# Designing a minibinder against a VapC toxin

A tryptophan, the second of an adjacent pair on a helix, was the most distinctive residue of the site, which also took in a proline-bearing loop and several charged side chains. The target was a VapC family toxin from a type II toxin-antitoxin system of Brevundimonas sp., and the binder was a 77-residue helical protein.

Target sequence: MSTIILDSNVLLWWMAGEDRLLRTGWIERIDTQPGMSLSVVSPWELWVRVGTGKLVLPPAFDRVLAEARFDLLPISVADGRRAGLLPLLHKDPFDRMIIAQALNRDATVVTGDKDFAQYGVRTILV

Starting binder: MELTERQNELVDALVEKRVNGEKIPPDEFVLMVMEDLRSDSEGGRPLSEDEAARLFYLAAKRFRERLRERRAELARQ

Modelled complex:
Amino acid sequence: MSTIILDSNVLLWWMAGEDRLLRTGWIERIDTQPGMSLSVVSPWELWVRVGTGKLVLPPAFDRVLAEARFDLLPISVADGRRAGLLPLLHKDPFDRMIIAQALNRDATVVTGDKDFAQYGVRTILV
Amino acid sequence: MELTERQNELVDALVEKRVNGEKIPPDEFVLMVMEDLRSDSEGGRPLSEDEAARLFYLAAKRFRERLRERRAELARQ
């Protein structure tokens, strides 16, 4: 089974049961099947949004993620290099890191952003 | 830890709001779940961070399960 990485927005949609994710069957898959991964940049990105007043998260959100048993992917030196050298089609540094991590691991990203595929990363568009 | 009967009923009420067309953005969902769950705490003591996280996880999981079931039921009508 290849690695499946959820992007930051899919993580939020899963938490809140958003219909766009529900209709794809991915909420059930995340809730019932092991082996879903998150980059460590996703909680970083989301806590930045909390710190700037753009998002509310439950207390101890990192513990909520642990209850859901996601595999957290650390950032390697190679991930940083690839993220920094990606073509400037996406300027969001968090998305660039997720793309880099996926490319380095030959992983698939579950995302609502059709532009991820422009980097040749395998995507499941939701 | 398990959700109380009242907590399950509050989650089910949120499901019915969603299927009846109310748009509840993720920020609002978090606040509604946490406010309702904390107001139902027994003993009156504050929840620890671990307890609050476990409670939120269980409530959100029940919400997602019930919403999925309700959507499937309605789609068959």

All structures and outcomes here were computed, and none was confirmed by experiment. Each mutant was built on the best design so far, the current lead, and compared with it.

## Mutant 1

F29Y/R64K brought a large predicted loss, and the starting design remained the current lead. Binder Phe29 had rested on target Ala16. Binder Arg64 had lain against the target's Trp14, Gly17 and Ile27, hydrogen-bonded to its Met15 backbone and formed a salt bridge with its Asp31. Lysine keeps the charge but lacks arginine's flat, hydrogen-bonding guanidinium group, which may have mattered. The mutant could not be placed reliably.

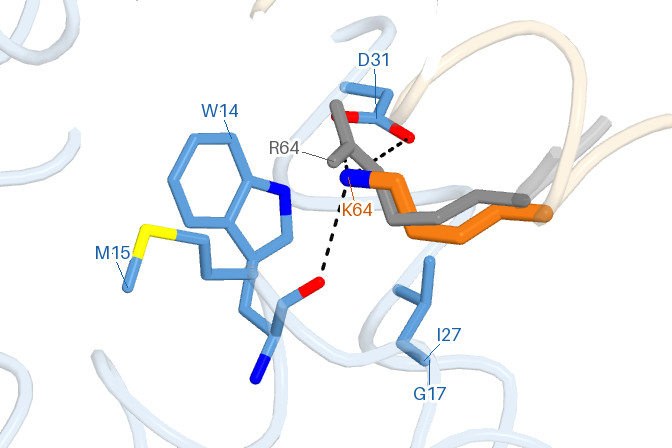
R64K beside target Trp14, Met15 and Asp31, with the old side chain gray, the new one orange and target residues blue. In every panel, a dashed line is a polar contact in that particular model; the text follows the consensus of the predictions, so the two can differ.

## Mutant 2

V30I/F56H/K61S/R64K underperformed badly in silico, leaving no dependable complex. Binder Phe56 had nestled among target Met15, Pro58 and Val64, a nonpolar patch probably ill suited to histidine. Binder Val30 had touched the target's loop at Val56 to Pro58, and binder Lys61 had hydrogen-bonded to the backbone of target Asp31.

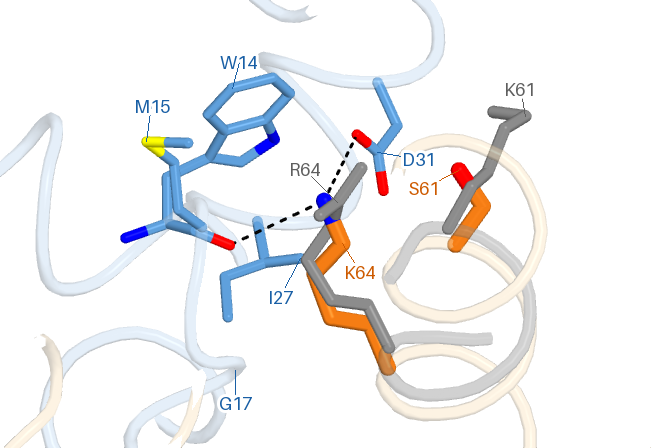
R64K and K61S near target Trp14, Ile27 and Asp31.

## Mutant 3

Computed binding fell sharply with I24V/R38M/F56R/R71I, and the binder's position became uncertain. Binder Ile24 and Arg38 had only grazed the target. Likelier causes were the charge introduced at binder position 56 and the removal of binder Arg71, which had paired with target Asp19.

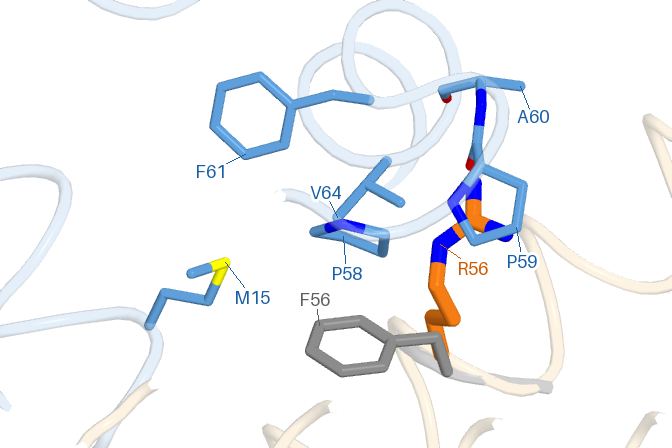
F56R, overlaid on the earlier pose, with target Met15, Pro58 and Val64.

## Mutant 4

P26R/F29M/V30N/Y57Q was far less likely to bind, by the model, which found no convincing arrangement. Binder Pro26 had rested on target Ala16 and Glu18, and binder Tyr57 on target Glu67 and Ala68. Polar replacements here and at binder Val30 may have spoiled close packing.

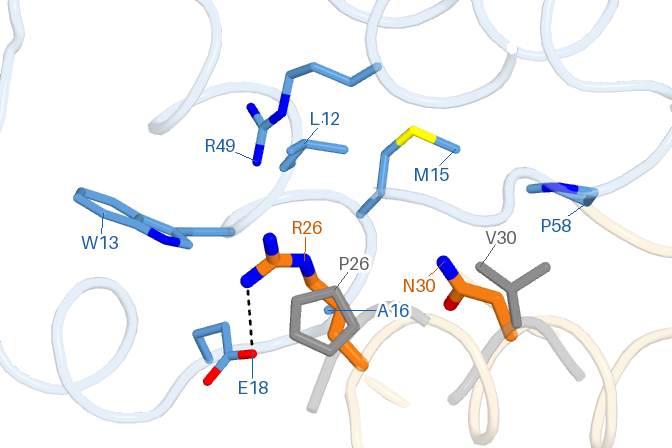
P26R and V30N near target Ala16, Glu18 and Pro58.

## Mutant 5

D27W/F29V/F56V/R64L gave a steep predicted loss, with no trustworthy pose. Binder Asp27 had hydrogen-bonded to the backbone of target Val56. Both binder phenylalanines shrank, and leucine could not reproduce the polar bonds of binder Arg64, so several causes were plausible.

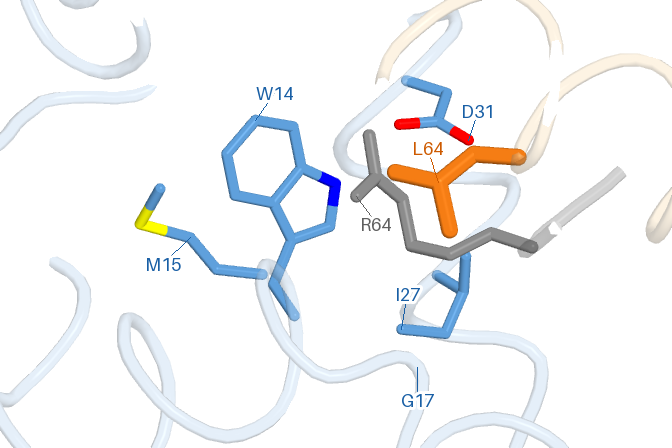
R64L with target Trp14, Met15 and Asp31.

## Mutant 6

With F29M/R38I/Y57H/R68H, computed binding dropped heavily and no clear pose emerged. Binder Arg68 had lain against target Leu22 and Glu28. Histidine at binder position 57 offered a smaller ring to target Glu67 and Ala68, though the loss of binder Phe29 could equally have been responsible.

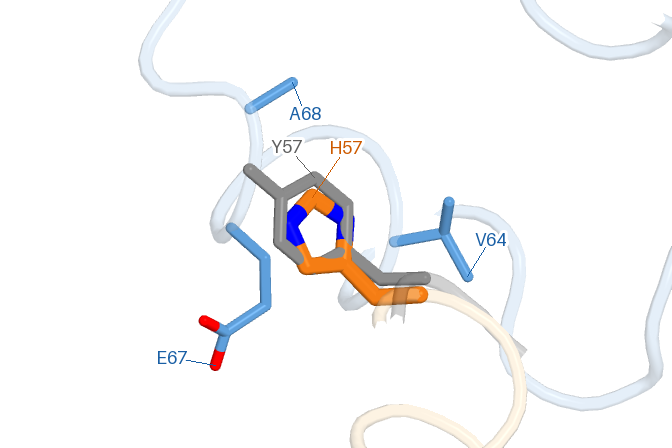
Y57H beside target Val64, Glu67 and Ala68.

## Mutant 7

R18H/V30A/R64Y greatly underperformed in silico and could not be docked with confidence. Binder Arg18 had hydrogen-bonded to the backbone of target Ala16 and Gly17, which the shorter histidine might not reach. Tyrosine at binder position 64 had no charge to offer target Asp31.

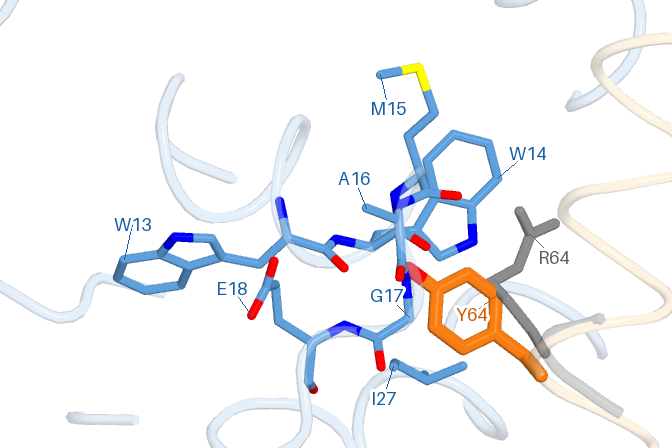
R64Y, overlaid on the earlier pose, with target Trp14, Met15 and Gly17.

## Mutant 8

D27E/A53G/R68I outperformed the starting design in silico and became the current lead. Binder Glu27 kept contact with target Leu55 but lost the backbone hydrogen bond, and binder Ile68 packed on target Leu22 and Glu28 as arginine had. Binder Gly53 gave up alanine's contact with target Arg63, while binder Pro26, Phe29 and Ala52 gained target Leu12, Met15 and Pro59, respectively. The binder may have settled more snugly, but no replacement could be credited alone.

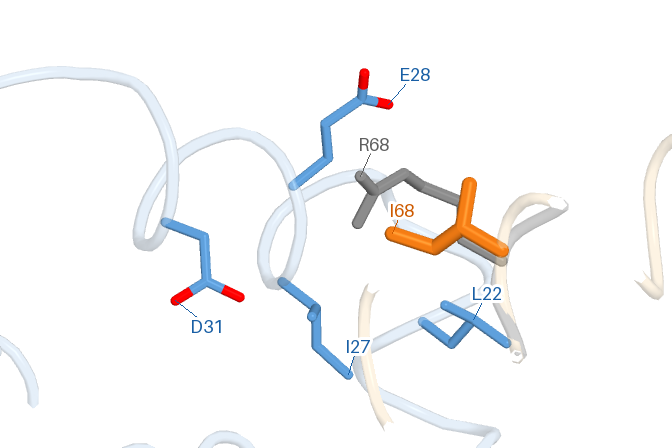
R68I with target Leu22, Ile27 and Glu28.

## Mutant 9

P26N/E27Y/A52L/R54W produced a predicted loss. Binder Asn26 made a backbone hydrogen bond with target Glu18 but lost proline's packing on target Leu12. Binder Tyr27 moved from target Leu55 to Val56, and binder Leu52 stayed on target Pro59. Binder Trp54 forfeited arginine's salt bridge to target Glu67, possibly outweighing relief from the like charge of target Arg63.

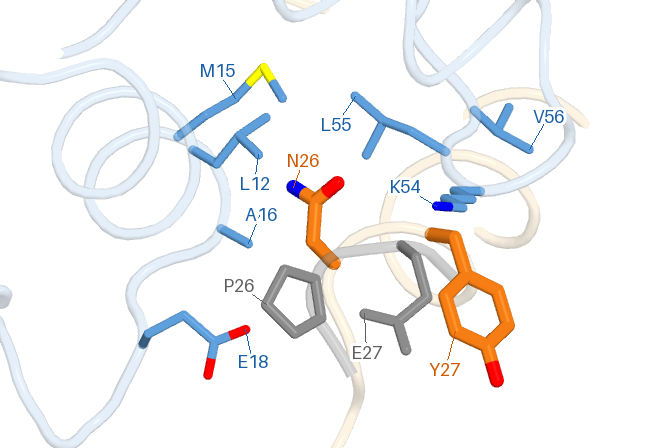
P26N and E27Y near target Leu12, Glu18, Leu55 and Val56.

## Mutant 10

R18M/A60I was much less likely to bind, by the model, and its placement was unreliable. In the current lead, binder Arg18 had added a salt bridge with target Asp19 to its backbone bonds, and methionine could supply neither. Binder Ala60 had just brushed target Met15, so isoleucine might also have crowded the interface.

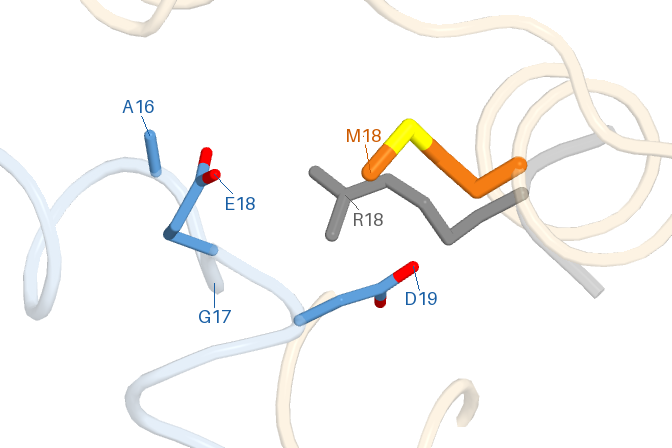
R18M beside target Ala16, Gly17 and Asp19.

## Mutant 11

E27D/L31G/F56D sent computed binding far down. The binder shifted, and its residues 27 and 31 let go of target Leu55 and Val56. Binder Asp56 hardly touched the patch that phenylalanine had covered, consistent with the cost of burying a charge among nonpolar groups.

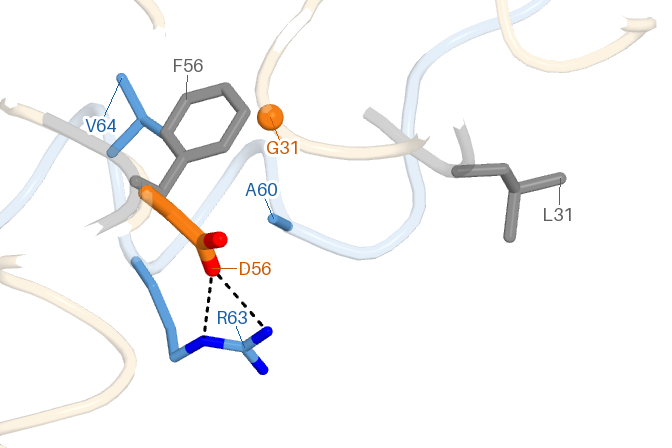
F56D and L31G, with the old binder overlaid on the new pose, near target Ala60, Arg63 and Val64.

## Mutant 12

A large predicted loss followed F29V/E49Y/Y57K/K61R, with no credible complex. Binder Glu49 and Lys61 had been marginal contacts by this stage. Binder Phe29 had covered target Met15 and Ala16, and binder Tyr57 target Val64, Glu67 and Ala68, so losing these rings seemed the likelier cause.

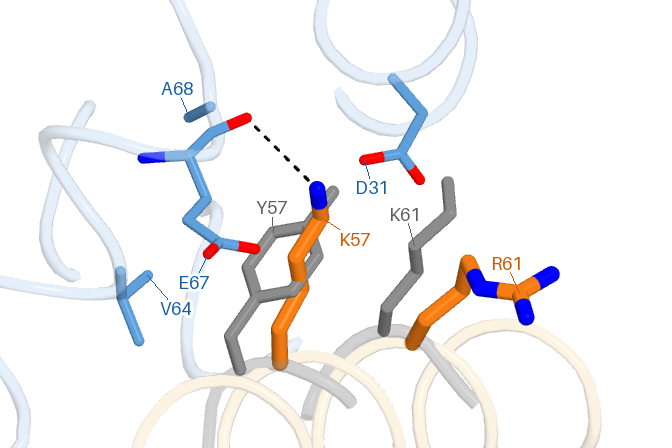
Y57K and K61R near target Asp31, Val64, Glu67 and Ala68.

## Mutant 13

M1L/L31A/S39R/A52Q was more likely to bind, by the model, and took over as the current lead. Binder residues 1 and 39 made no lasting contact. Binder Ala31 still touched target Val56, and binder Gln52 stayed on target Pro59, now joined by binder Glu49. These small differences did not clearly explain the result.

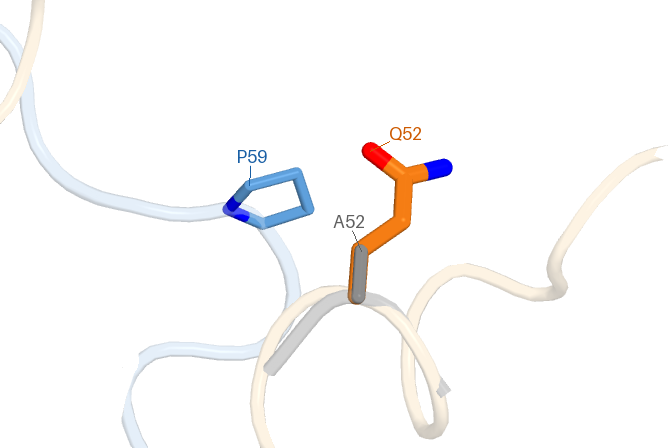
A52Q beside target Pro59.

## Mutant 14

Computed binding went up with E49D/E69A, which became the current lead. Binder Asp49 remained on target Pro59, and position 69 made no steady contact. Elsewhere, binder Arg18 gained a salt bridge to target Glu18, binder Tyr57 reached target Trp14, and binder Met34 met target Val56, while binder Phe29 and Val30 lost some packing. Any benefit therefore appeared indirect.

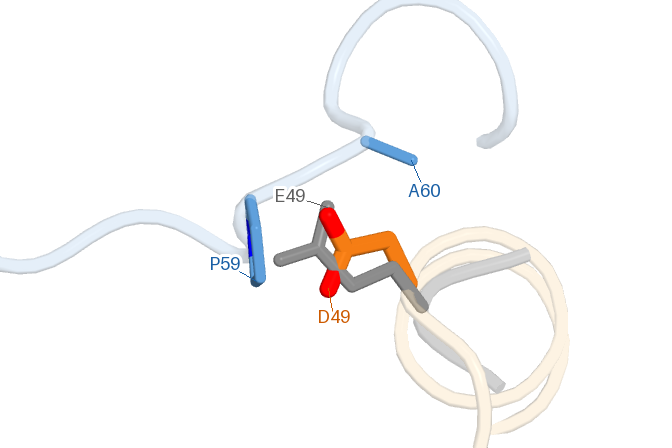
E49D with target Pro59 and Ala60.

## Mutant 15

V30F/D49Y/R54N underperformed by a wide margin in silico. Binder Phe30 spread over target Leu12, Met15, Ala16 and Leu57, and binder Tyr49 hydrogen-bonded to the backbone of target Pro59. Binder Asn54 hydrogen-bonded to target Arg63 but lost the salt bridge to target Glu67, and binder Arg18 parted from target Glu18. The added bulk apparently did not make up for these ion pairs.

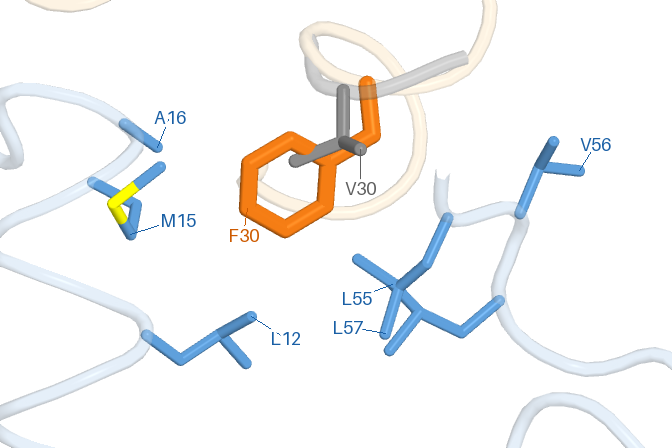
V30F among target Leu12, Met15, Ala16 and Leu57.

## Mutant 16

G53A/I68K left computed binding about level and was not carried forward. Binder Ala53 packed on target Ala60 and Arg63, and binder Lys68 kept target Leu22 while pairing with target Glu28. Binder Gln52 and Tyr57 lost target Pro59 and Val64, respectively, perhaps offsetting those additions.

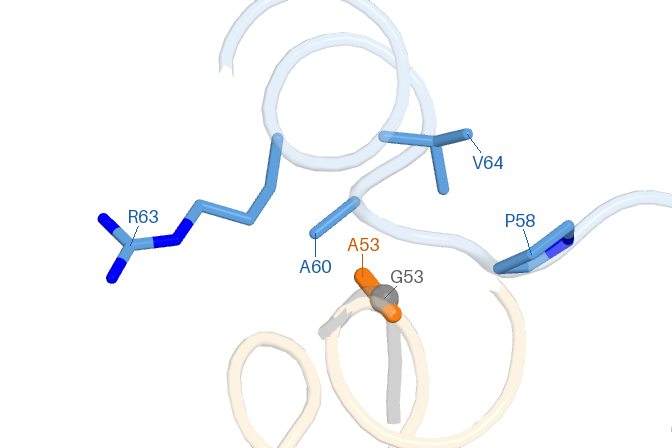
G53A near target Pro58, Ala60, Arg63 and Val64.

## Mutant 17

F29L/R64L caused a major predicted loss, and the pose became doubtful. Binder Phe29 had sat on target Ala16, while binder Arg64 had bonded to the backbone of target Trp14 and to target Asp31. Leucine could mimic only the nonpolar part of arginine, although the two replacements' effects could not be separated.

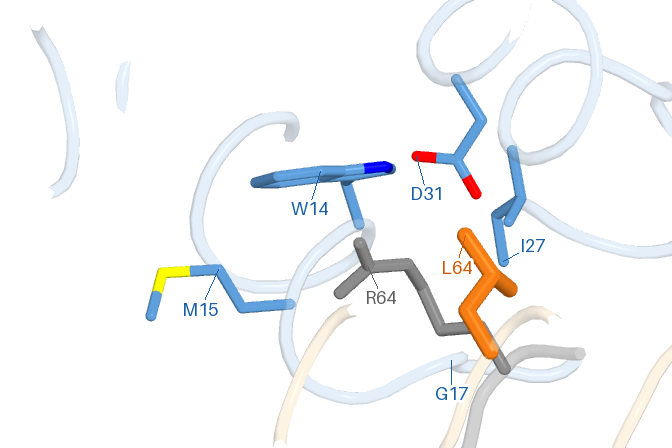
R64L beside target Trp14, Ile27 and Asp31.

## Mutant 18

R18A/D49V/F56W/R71F was far less likely to bind, by the model, with no well-defined complex. It removed both binder arginines that had paired with target Asp19. Tryptophan may also have been too large for the space between target Met15, Pro58 and Val64.

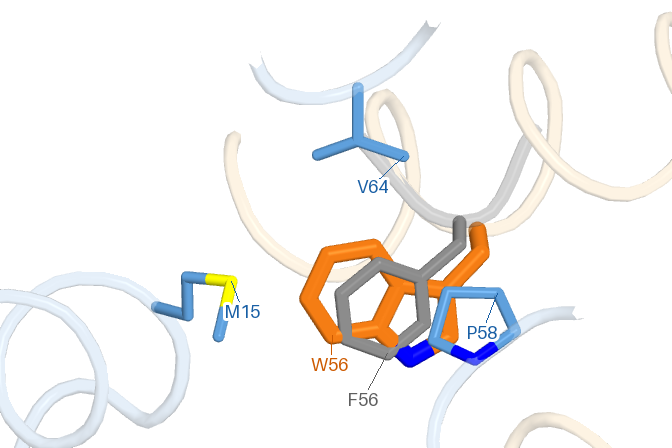
F56W with target Met15, Pro58 and Val64.

## The best design and what the target favored

Mutant 14 was the best overall, with a confidently modelled interface and a large predicted gain over the start. It carried M1L/D27E/L31A/S39R/E49D/A52Q/A53G/R68I/E69A.

Final binder: LELTERQNELVDALVEKRVNGEKIPPEEFVAMVMEDLRRDSEGGRPLSDDEQGRLFYLAAKRFRERLIARRAELARQ

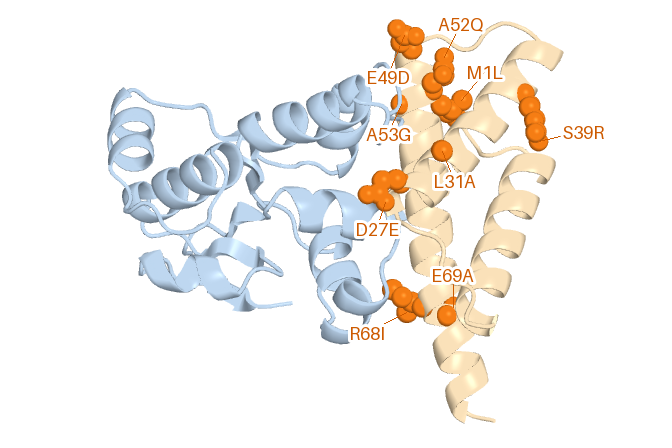
The final complex, with the target pale blue, the binder pale orange and side chains that differ from the start as orange spheres.

Because replacements always came in groups, each positional preference was an inference. The predictions favored an aromatic core on the binder: Phe56 against target Met15, Pro58 and Val64, Tyr57 across target Trp14, Val64, Glu67 and Ala68, and Phe29 on target Ala16.

Around that core they favored binder arginines facing acidic groups: Arg64 reaching past target Trp14 to Asp31, Arg18 at target Glu18 and Asp19, Arg71 at target Asp19, and Arg54 at target Glu67. They also favored keeping compact Pro26 and Val30, whereas binder positions 27, 31, 49, 52, 53 and 68 tolerated some change.

The predictions argued against charged, smaller or larger side chains at binder position 56, against giving up the other two rings, and against trading these arginines for neutral residues or, at position 64, even lysine.